# Nanobody variants against 7,8-dihydroneopterin aldolase

The target was 7,8-dihydroneopterin aldolase from Alphaproteobacteria.

Target sequence: MGMGLNFANADKNERHVFIHGMKLKASIGIFDHEKARKQMIIIDVDLVVDDVPHDDDIENVVNYKLIVEDIEAYVEAGHVLLVEAMAEKIADICLKDEKVKRALVKIEKPEAFIHVGGVGVAVERCRD

Starting nanobody, numbered sequentially along the chain: EVQLVESGGGLVQAGGSLRLSCVASGITLENAVTAWYRQPPGNERDWVATIGSYITMEADSVKGRFTVSRDNAKNTLYLQMNSLEPEDTATYYCWDFKNKIWGQGTLVTVSS

Here is the predicted structure of the unmutated complex.
């Protein structure tokens, strides 16, 4: 199921920016074995930003490199109990860029169950 | 060449405060993700705090007592440590995520 392309509305002059398939090793979960070792997670981020003229200037667009780097640092720090908390924090990181109007963050734990491709959560946050 | 140089460590009484500095060269901290870690005697390095373009985070064990910040004009990362406890005794290191470079560390000793 794809999140993303139905996300931005051209009638509202919106642009969709995305970071998909971001694979990281994370210390996450409530169980003792999860606290003892990192597991792979997959992060998808979909952002709605204003579709303003960029004039081929990096300063006029969302710098997803800075967002990716902050997400990587957040995930590498400490242990997070709930995937919901991680997804919410990542959405907050994205919204600190003033150009971002809305952030949808999906986190998947593909190693949680042998017979399941993955379990996870998606959260959406909007700028007020 | 990338270098990180920590300073400001020393001996301090429990309940006291100390400000650590990490001066960077070869990178511009404004666009970097950098962190403080600490290594208590005989233990592994533990994450303390991170500052990036959009995040400022402190570990739960130090939240409310330690604050990470930076001065972009001086290209310097800071760790303000308040209400110090003996378990805060450690060598404190700064870390640059992109280049995977550690500083040399500065020792903080908190006495009872």

All structures, and every gain, loss or preservation of binding, were computed rather than measured.

## p.Gly52Arg, p.Ser53Ile, p.Tyr54Pro and p.Phe97His

In the binder's CDR2, Gly52 grazed target Asp70, while Ser53 and Tyr54 hydrogen-bonded to it through their backbones and rested on target Leu66. Tyr54 also lay against target Ile67, Asp70, Ile93 and Lys96 and hydrogen-bonded to Asp97. Phe97, in CDR3, touched target Ala73 and Glu76.

With all four replaced, predicted affinity was far lower, and the starting design remained the running best. No reliable pose emerged. Proline cannot donate a backbone hydrogen bond and arginine may not fit at 52, but neither mutation was isolated.

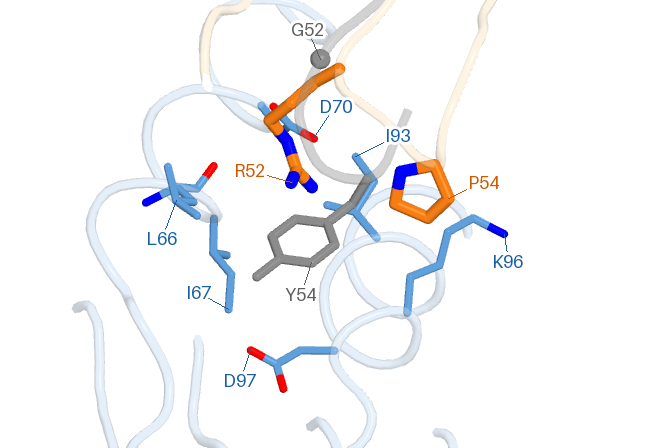
Mutations p.Tyr54Pro and p.Gly52Arg, laid onto the earlier pose near target Leu66, Asp70 and Asp97, with old side chains gray, new ones orange and target residues blue. Only one of the repeated predictions is pictured each time, with dashes for its possible hydrogen bonds; the text counts only contacts that most of the models share.

## p.Tyr54Phe

This mutation removed the hydroxyl that linked binder Tyr54 to target Asp97. Predicted affinity was about the same, and tyrosine stayed. Phe54 lost that bond and the contact with target Ile93 but kept the other packing, suggesting that the ring mattered more than its hydroxyl.

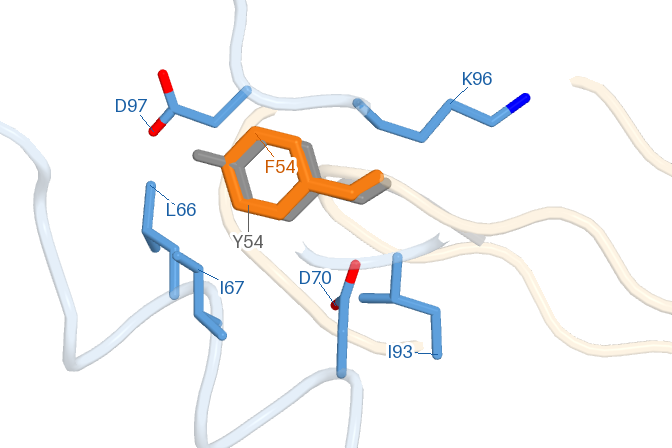
Mutation p.Tyr54Phe beside target Ile67, Lys96 and Asp97.

## p.Ser53Tyr

Binder Ser53 touched target Leu66 and bonded to Asp70 through its backbone. The tyrosine variant was expected to be a stronger binder and became the running best.

Tyr53 kept those interactions, packed against target Glu69 and Asp70, and hydrogen-bonded to Glu69. Its length and polar tip probably let it cover more of the helix while satisfying a carboxylate. Binder Lys98 also no longer sat near the like-charged target Lys65.

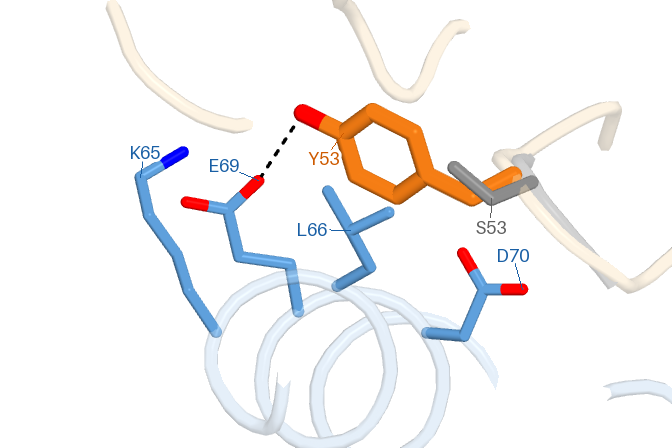
Mutation p.Ser53Tyr beside target Leu66, Glu69 and Asp70.

## p.Tyr54Val

The ring of binder Tyr54 spanned target Leu66, Ile67, Asp70, Lys96 and Asp97. Valine gave a far lower predicted affinity and was dropped. It retained the backbone bond to Asp70 but packed only on Lys96, apparently too short to bridge the two target helices.

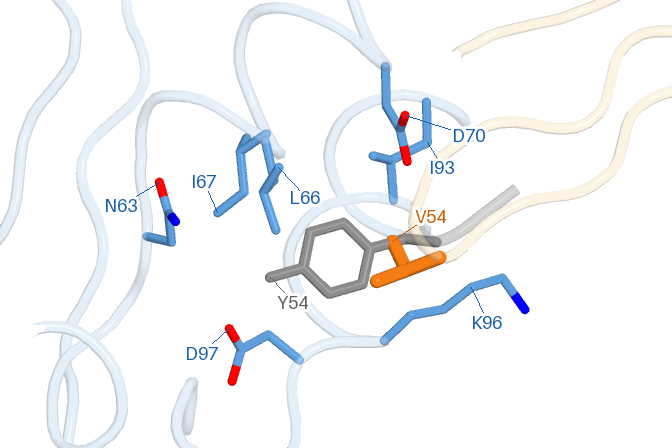
Mutation p.Tyr54Val among target Leu66, Ile67, Asp70 and Lys96.

## p.Thr28Asp, p.Ala32Arg, p.Ile55Leu and p.Phe97Arg

Binder Thr28 and Ala32, in CDR1, had no lasting target contact. Ile55 sat on target Asp70 and Ile93, and Phe97 on target Ala73 and Glu76. Predicted affinity rose, and all four mutations entered the running best.

Leu55 kept its backbone bond to Asp70 and extended its packing to target Ala73 and Tyr74. Arg97 formed salt bridges with target Glu72 and Glu76. Asp28 and Arg32 stayed off the interface, and binder Tyr54 stopped packing on Asp70. Better nonpolar fit and charge pairing were both plausible causes, but their shares could not be separated.

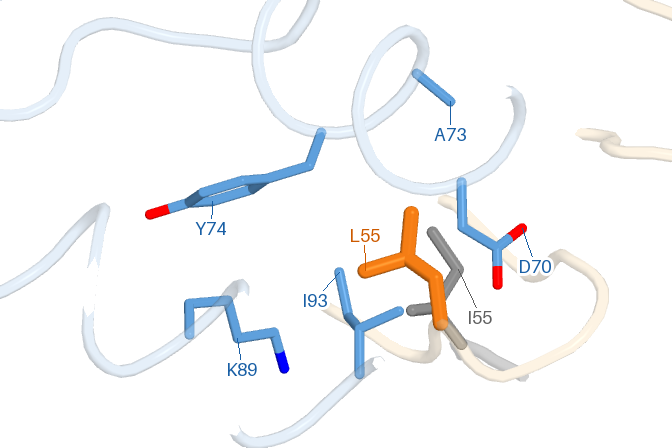
Mutation p.Ile55Leu among target Asp70, Ala73, Tyr74 and Ile93.

## p.Met57Ile and p.Asn99Thr

Binder Met57, in CDR2, leaned on target Tyr74, while Asn99, in CDR3, made no steady contact. The pair gave a higher predicted affinity and was carried forward. Ile57 touched both Tyr74 and target Lys89, whereas Thr99 remained uninvolved. The added packing was the likelier explanation, although it was not tested alone.

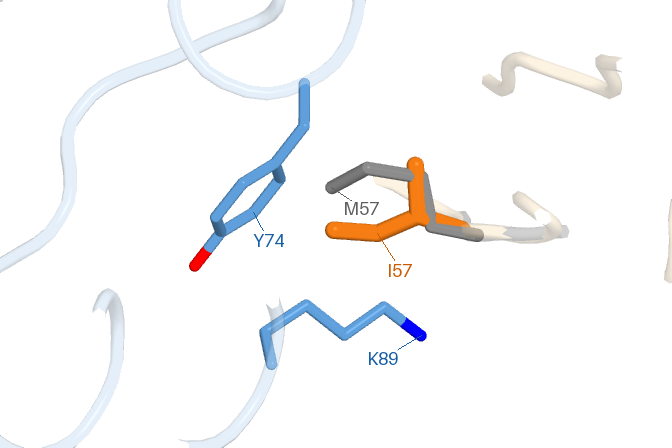
Mutation p.Met57Ile beside target Tyr74 and Lys89.

## p.Gly52Val, p.Tyr53Pro, p.Thr56Ser and p.Ile57Val

These mutations all fell in CDR2. Gly52 sat close to target Asp70, Tyr53 covered target Leu66, Glu69 and Asp70, Thr56 made a backbone bond to target Lys89, and Ile57 touched Tyr74 and Lys89.

The variant was expected to be a much weaker binder and was discarded. It could not be placed confidently on the target. Crowding at 52 or the loss of a backbone donor at 53 may have disrupted the loop's fit.

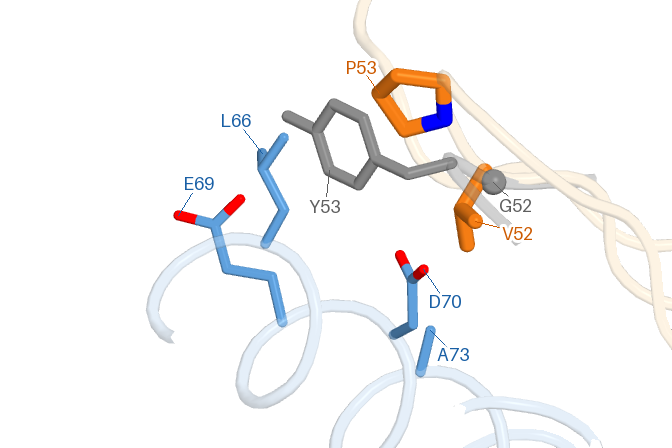
Mutations p.Tyr53Pro and p.Gly52Val near target Leu66, Glu69 and Asp70.

## p.Tyr53Thr, p.Tyr54Asn, p.Leu55Phe and p.Arg97Trp

Binder Tyr53, Tyr54 and Leu55 packed around target Asp70, each bonding to it through the backbone, and Arg97 paired with target Glu72 and Glu76. Predicted affinity fell steeply, so the running best stood.

Thr53 and Asn54 kept their backbone bonds but lost most of the tyrosines' packing. Phe55 kept its packing but lost its bond. Trp97 touched Glu72 and hydrogen-bonded to Glu76 without salt bridges. Any of these losses could have contributed.

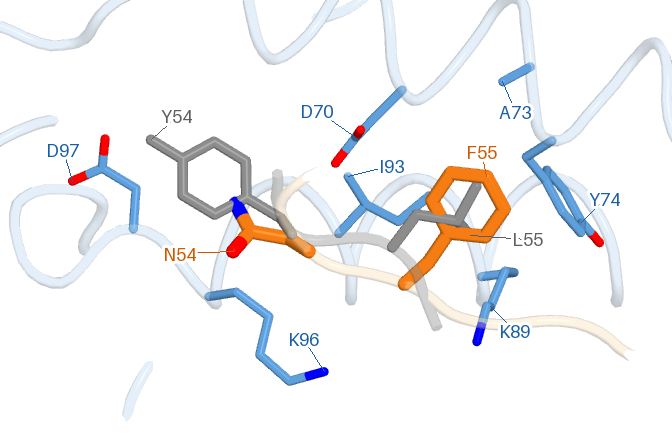
Mutations p.Tyr54Asn and p.Leu55Phe among target Asp70, Tyr74, Ile93 and Lys96.

## p.Thr56Asp and p.Arg97His

Binder Thr56 held target Lys89 by a backbone bond, and Arg97 bridged target Glu72 and Glu76. This variant had a lower predicted affinity and was not kept. Asp56 only brushed Lys89 despite their opposite charges. His97 hydrogen-bonded to Glu76 but, being shorter and mostly neutral, was probably a poor substitute between the glutamates.

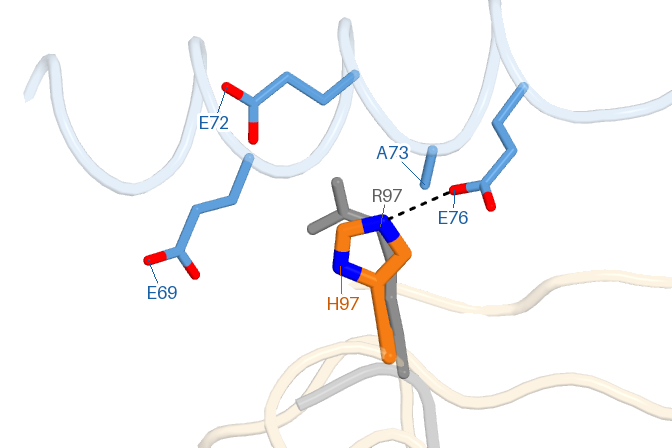
Mutation p.Arg97His beside target Glu72, Ala73 and Glu76.

## p.Tyr53Ser, p.Ile57Phe, p.Arg97Lys and p.Thr99Asn

Binder Tyr53 bonded to target Glu69, Ile57 touched target Tyr74 and Lys89, Arg97 paired with the glutamates, and Thr99 had no steady partner. A much weaker binder was predicted, and none of the mutations was retained.

Ser53 no longer reached Glu69. Phe57 added target Ala73 and Ile93, but binder Leu55 lost Ala73 and Tyr74, as though displaced. Lys97 scarcely met Glu72 and Glu76, hinting that arginine's broad guanidinium group mattered as well as its charge.

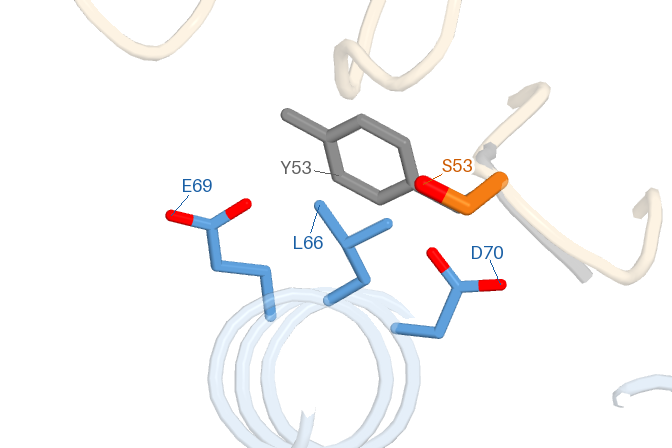
Mutation p.Tyr53Ser beside target Leu66, Glu69 and Asp70.

## p.Thr50Val and p.Tyr53Leu

Thr50, in CDR2, lightly touched target Ala73 and Ala77, and Tyr53 lay across target Leu66, Glu69 and Asp70. Predicted affinity was far lower, leaving the running best unchanged. Val50 only grazed Ala73. Leu53 kept Leu66 and the backbone bond but lost Glu69, probably for lack of reach and a polar tip. An effect of Val50 could not be excluded.

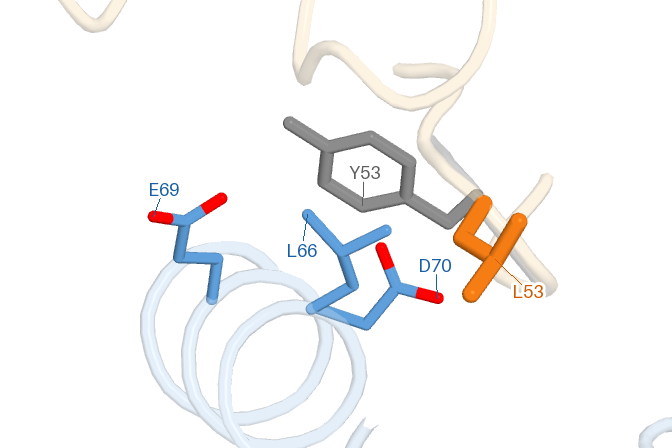
Mutation p.Tyr53Leu beside target Leu66, Glu69 and Asp70.

## p.Ile57Ser and p.Arg97Glu

Binder Ile57 rested on target Tyr74 and Lys89, and Arg97 faced target Glu72 and Glu76. The variant was expected to be a weaker binder and was set aside. Ser57 made only glancing contact, and Glu97 made no steady contact at all. Lost packing and repulsion among the glutamates may both have played a part.

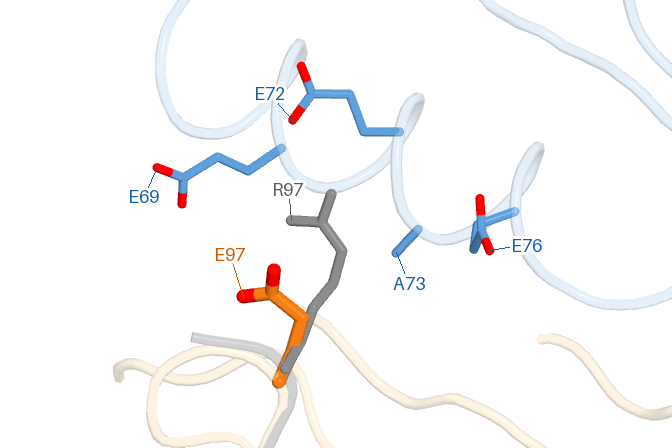
Mutation p.Arg97Glu near target Glu72 and Glu76.

## p.Tyr54Ile

Binder Tyr54 contacted target Leu66, Ile67, Ile93, Lys96 and Asp97. With isoleucine, predicted affinity dropped sharply, so tyrosine was retained. Ile54 still touched Ile93, Lys96 and Asp97 but lost Leu66, Ile67 and the Asp97 hydrogen bond, and binder Tyr53 came away from target Glu69. As with valine, a branched aliphatic group seemed unable to replace the flat ring.

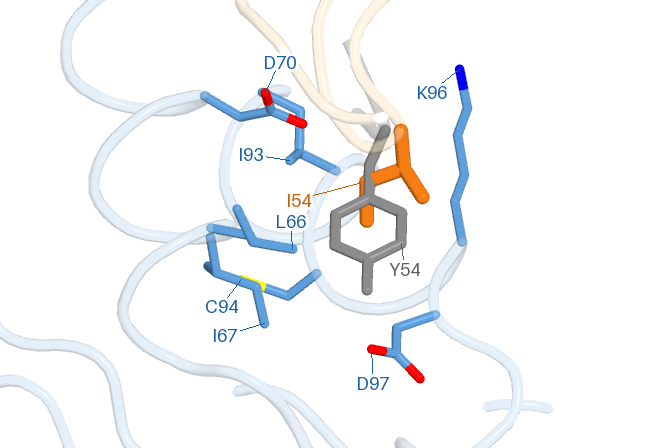
Mutation p.Tyr54Ile among target Leu66, Ile67, Ile93 and Lys96.

## p.Thr50Val, p.Tyr53Met, p.Tyr54Phe and p.Arg97Ser

Binder Thr50 skimmed target Ala73 and Ala77, Tyr53 and Tyr54 bonded to target Glu69 and Asp97 respectively, and Arg97 paired with Glu72 and Glu76. The combination had a far lower predicted affinity and was rejected.

Met53 lost Glu69, Ser97 left the interface, and Val50 stayed marginal. Binder Thr56 lost its bond to target Lys89, and binder Lys98 again neared target Lys65. Phe54 packed extensively and had been tolerated alone, so the other mutations probably caused the drop.

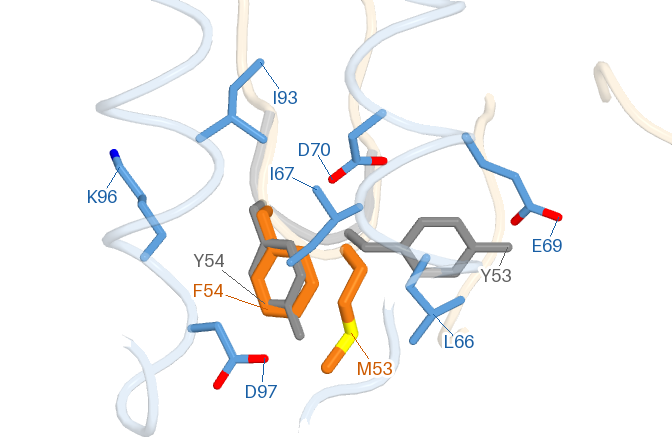
Mutations p.Tyr54Phe and p.Tyr53Met among target Leu66, Glu69, Asp70 and Asp97.

## p.Gly52Lys

Binder Gly52 made only slight contact with target Asp70. Lysine alone was expected to make a far weaker binder, and glycine stayed. As with every replacement here, no dependable pose was found. Despite the nearby acidic residues, there may be no room for a large side chain, or the loop may need glycine's backbone freedom.

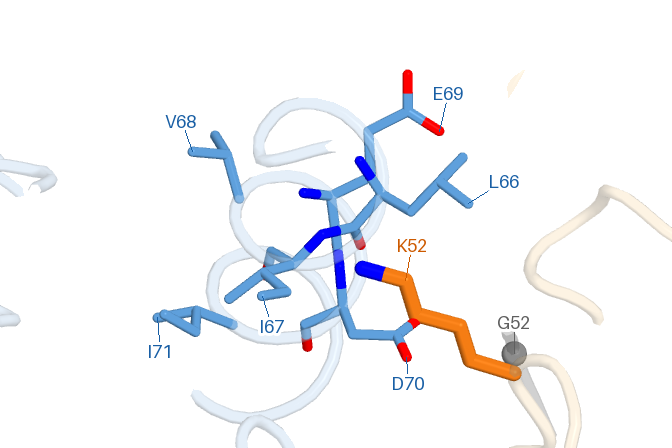
Mutation p.Gly52Lys, laid onto the earlier pose near target Leu66, Glu69 and Asp70.

## p.Tyr54Arg and p.Leu55Trp

Binder Tyr54 reached from target Leu66 to Asp97, and Leu55 sat among target Asp70, Ala73, Tyr74 and Ile93. Predicted affinity was much lower, and the running best held. Without a trustworthy pose, contacts could not explain the result. Arginine may have clashed in charge with target Lys96, or tryptophan may have been too bulky.

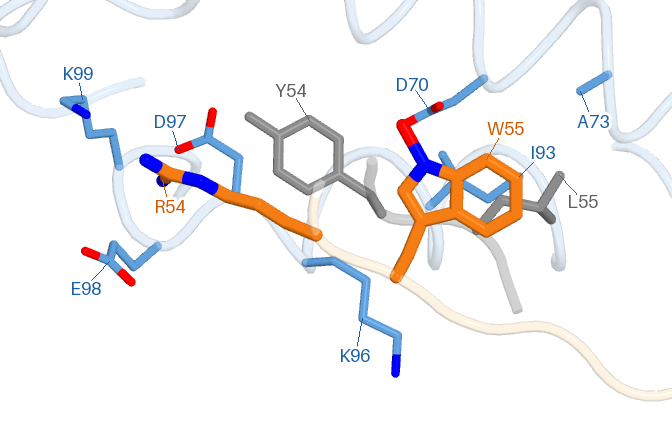
Mutations p.Tyr54Arg and p.Leu55Trp near target Asp70, Ile93, Lys96 and Asp97.

## p.Val33Gln, p.Tyr53Met, p.Leu55Thr and p.Ile57Tyr

Val33, in CDR1, grazed target Glu69, Asp70 and Ala73. Binder Tyr53 bonded to Glu69, Leu55 bonded to Asp70 and packed beside it, and Ile57 touched target Tyr74 and Lys89. The variant was expected to be a much weaker binder and was not adopted.

Gln33 gained packing and a hydrogen bond to Asp70, and Tyr57 kept isoleucine's partners. However, Met53 lost Glu69, and Thr55 lost Asp70, Ala73 and Tyr74, touching only Lys89 and Ile93. These losses presumably outweighed any gain.

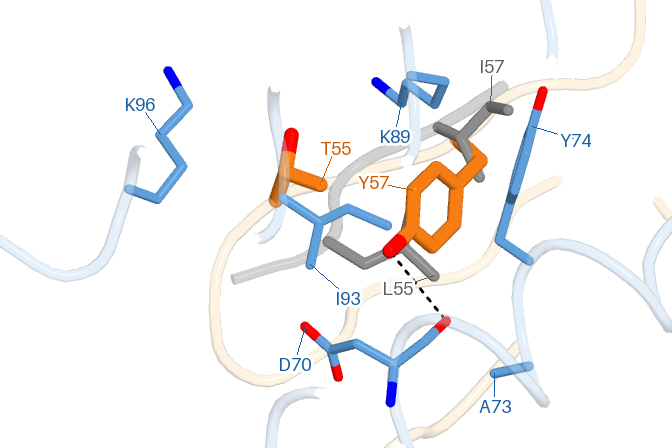
Mutations p.Leu55Thr and p.Ile57Tyr among target Asp70, Tyr74, Lys89 and Ile93.

## The resulting design

The overall best carried p.Thr28Asp, p.Ala32Arg, p.Ser53Tyr, p.Ile55Leu, p.Met57Ile, p.Phe97Arg and p.Asn99Thr. Its interface was modelled with confidence, and its predicted affinity was far higher than that of the starting design.

Final sequence: EVQLVESGGGLVQAGGSLRLSCVASGIDLENRVTAWYRQPPGNERDWVATIGYYLTIEADSVKGRFTVSRDNAKNTLYLQMNSLEPEDTATYYCWDRKTKIWGQGTLVTVSS

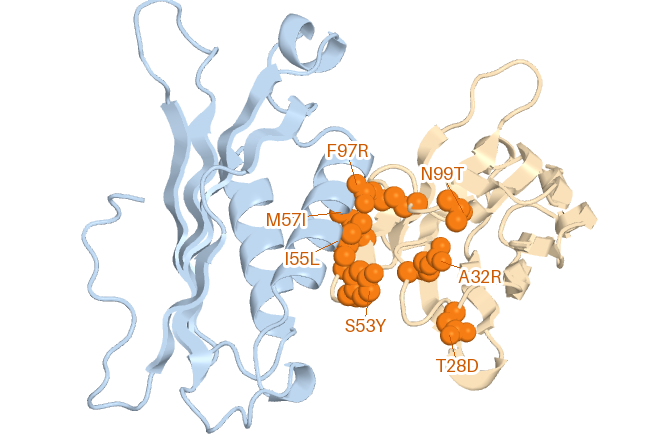
The final complex, with the target pale blue, the binder pale orange and side chains that differ from the start as orange spheres.

## What the predictions favored

CDR2 carried most of the interface, with the backbone of binder positions 53 to 55 bonded to target Asp70 and that of Thr56 to target Lys89. The predictions favored glycine at 52, tyrosine at 53 to reach target Glu69, and an aromatic ring at 54, either tyrosine or phenylalanine, between target Leu66, Ile67 and Lys96.

On less direct evidence, from combined mutations, they favored medium-sized nonpolar side chains beside target Tyr74 (Leu55 and Ile57) and arginine at binder position 97, facing target Glu72 and Glu76. Framework Trp47 added packing on target Ala77 and Gly78.

The predictions argued against bulk at 52, proline at 53 or 54, non-aromatic residues at either of those positions, and loss of the arginine salt bridges at 97.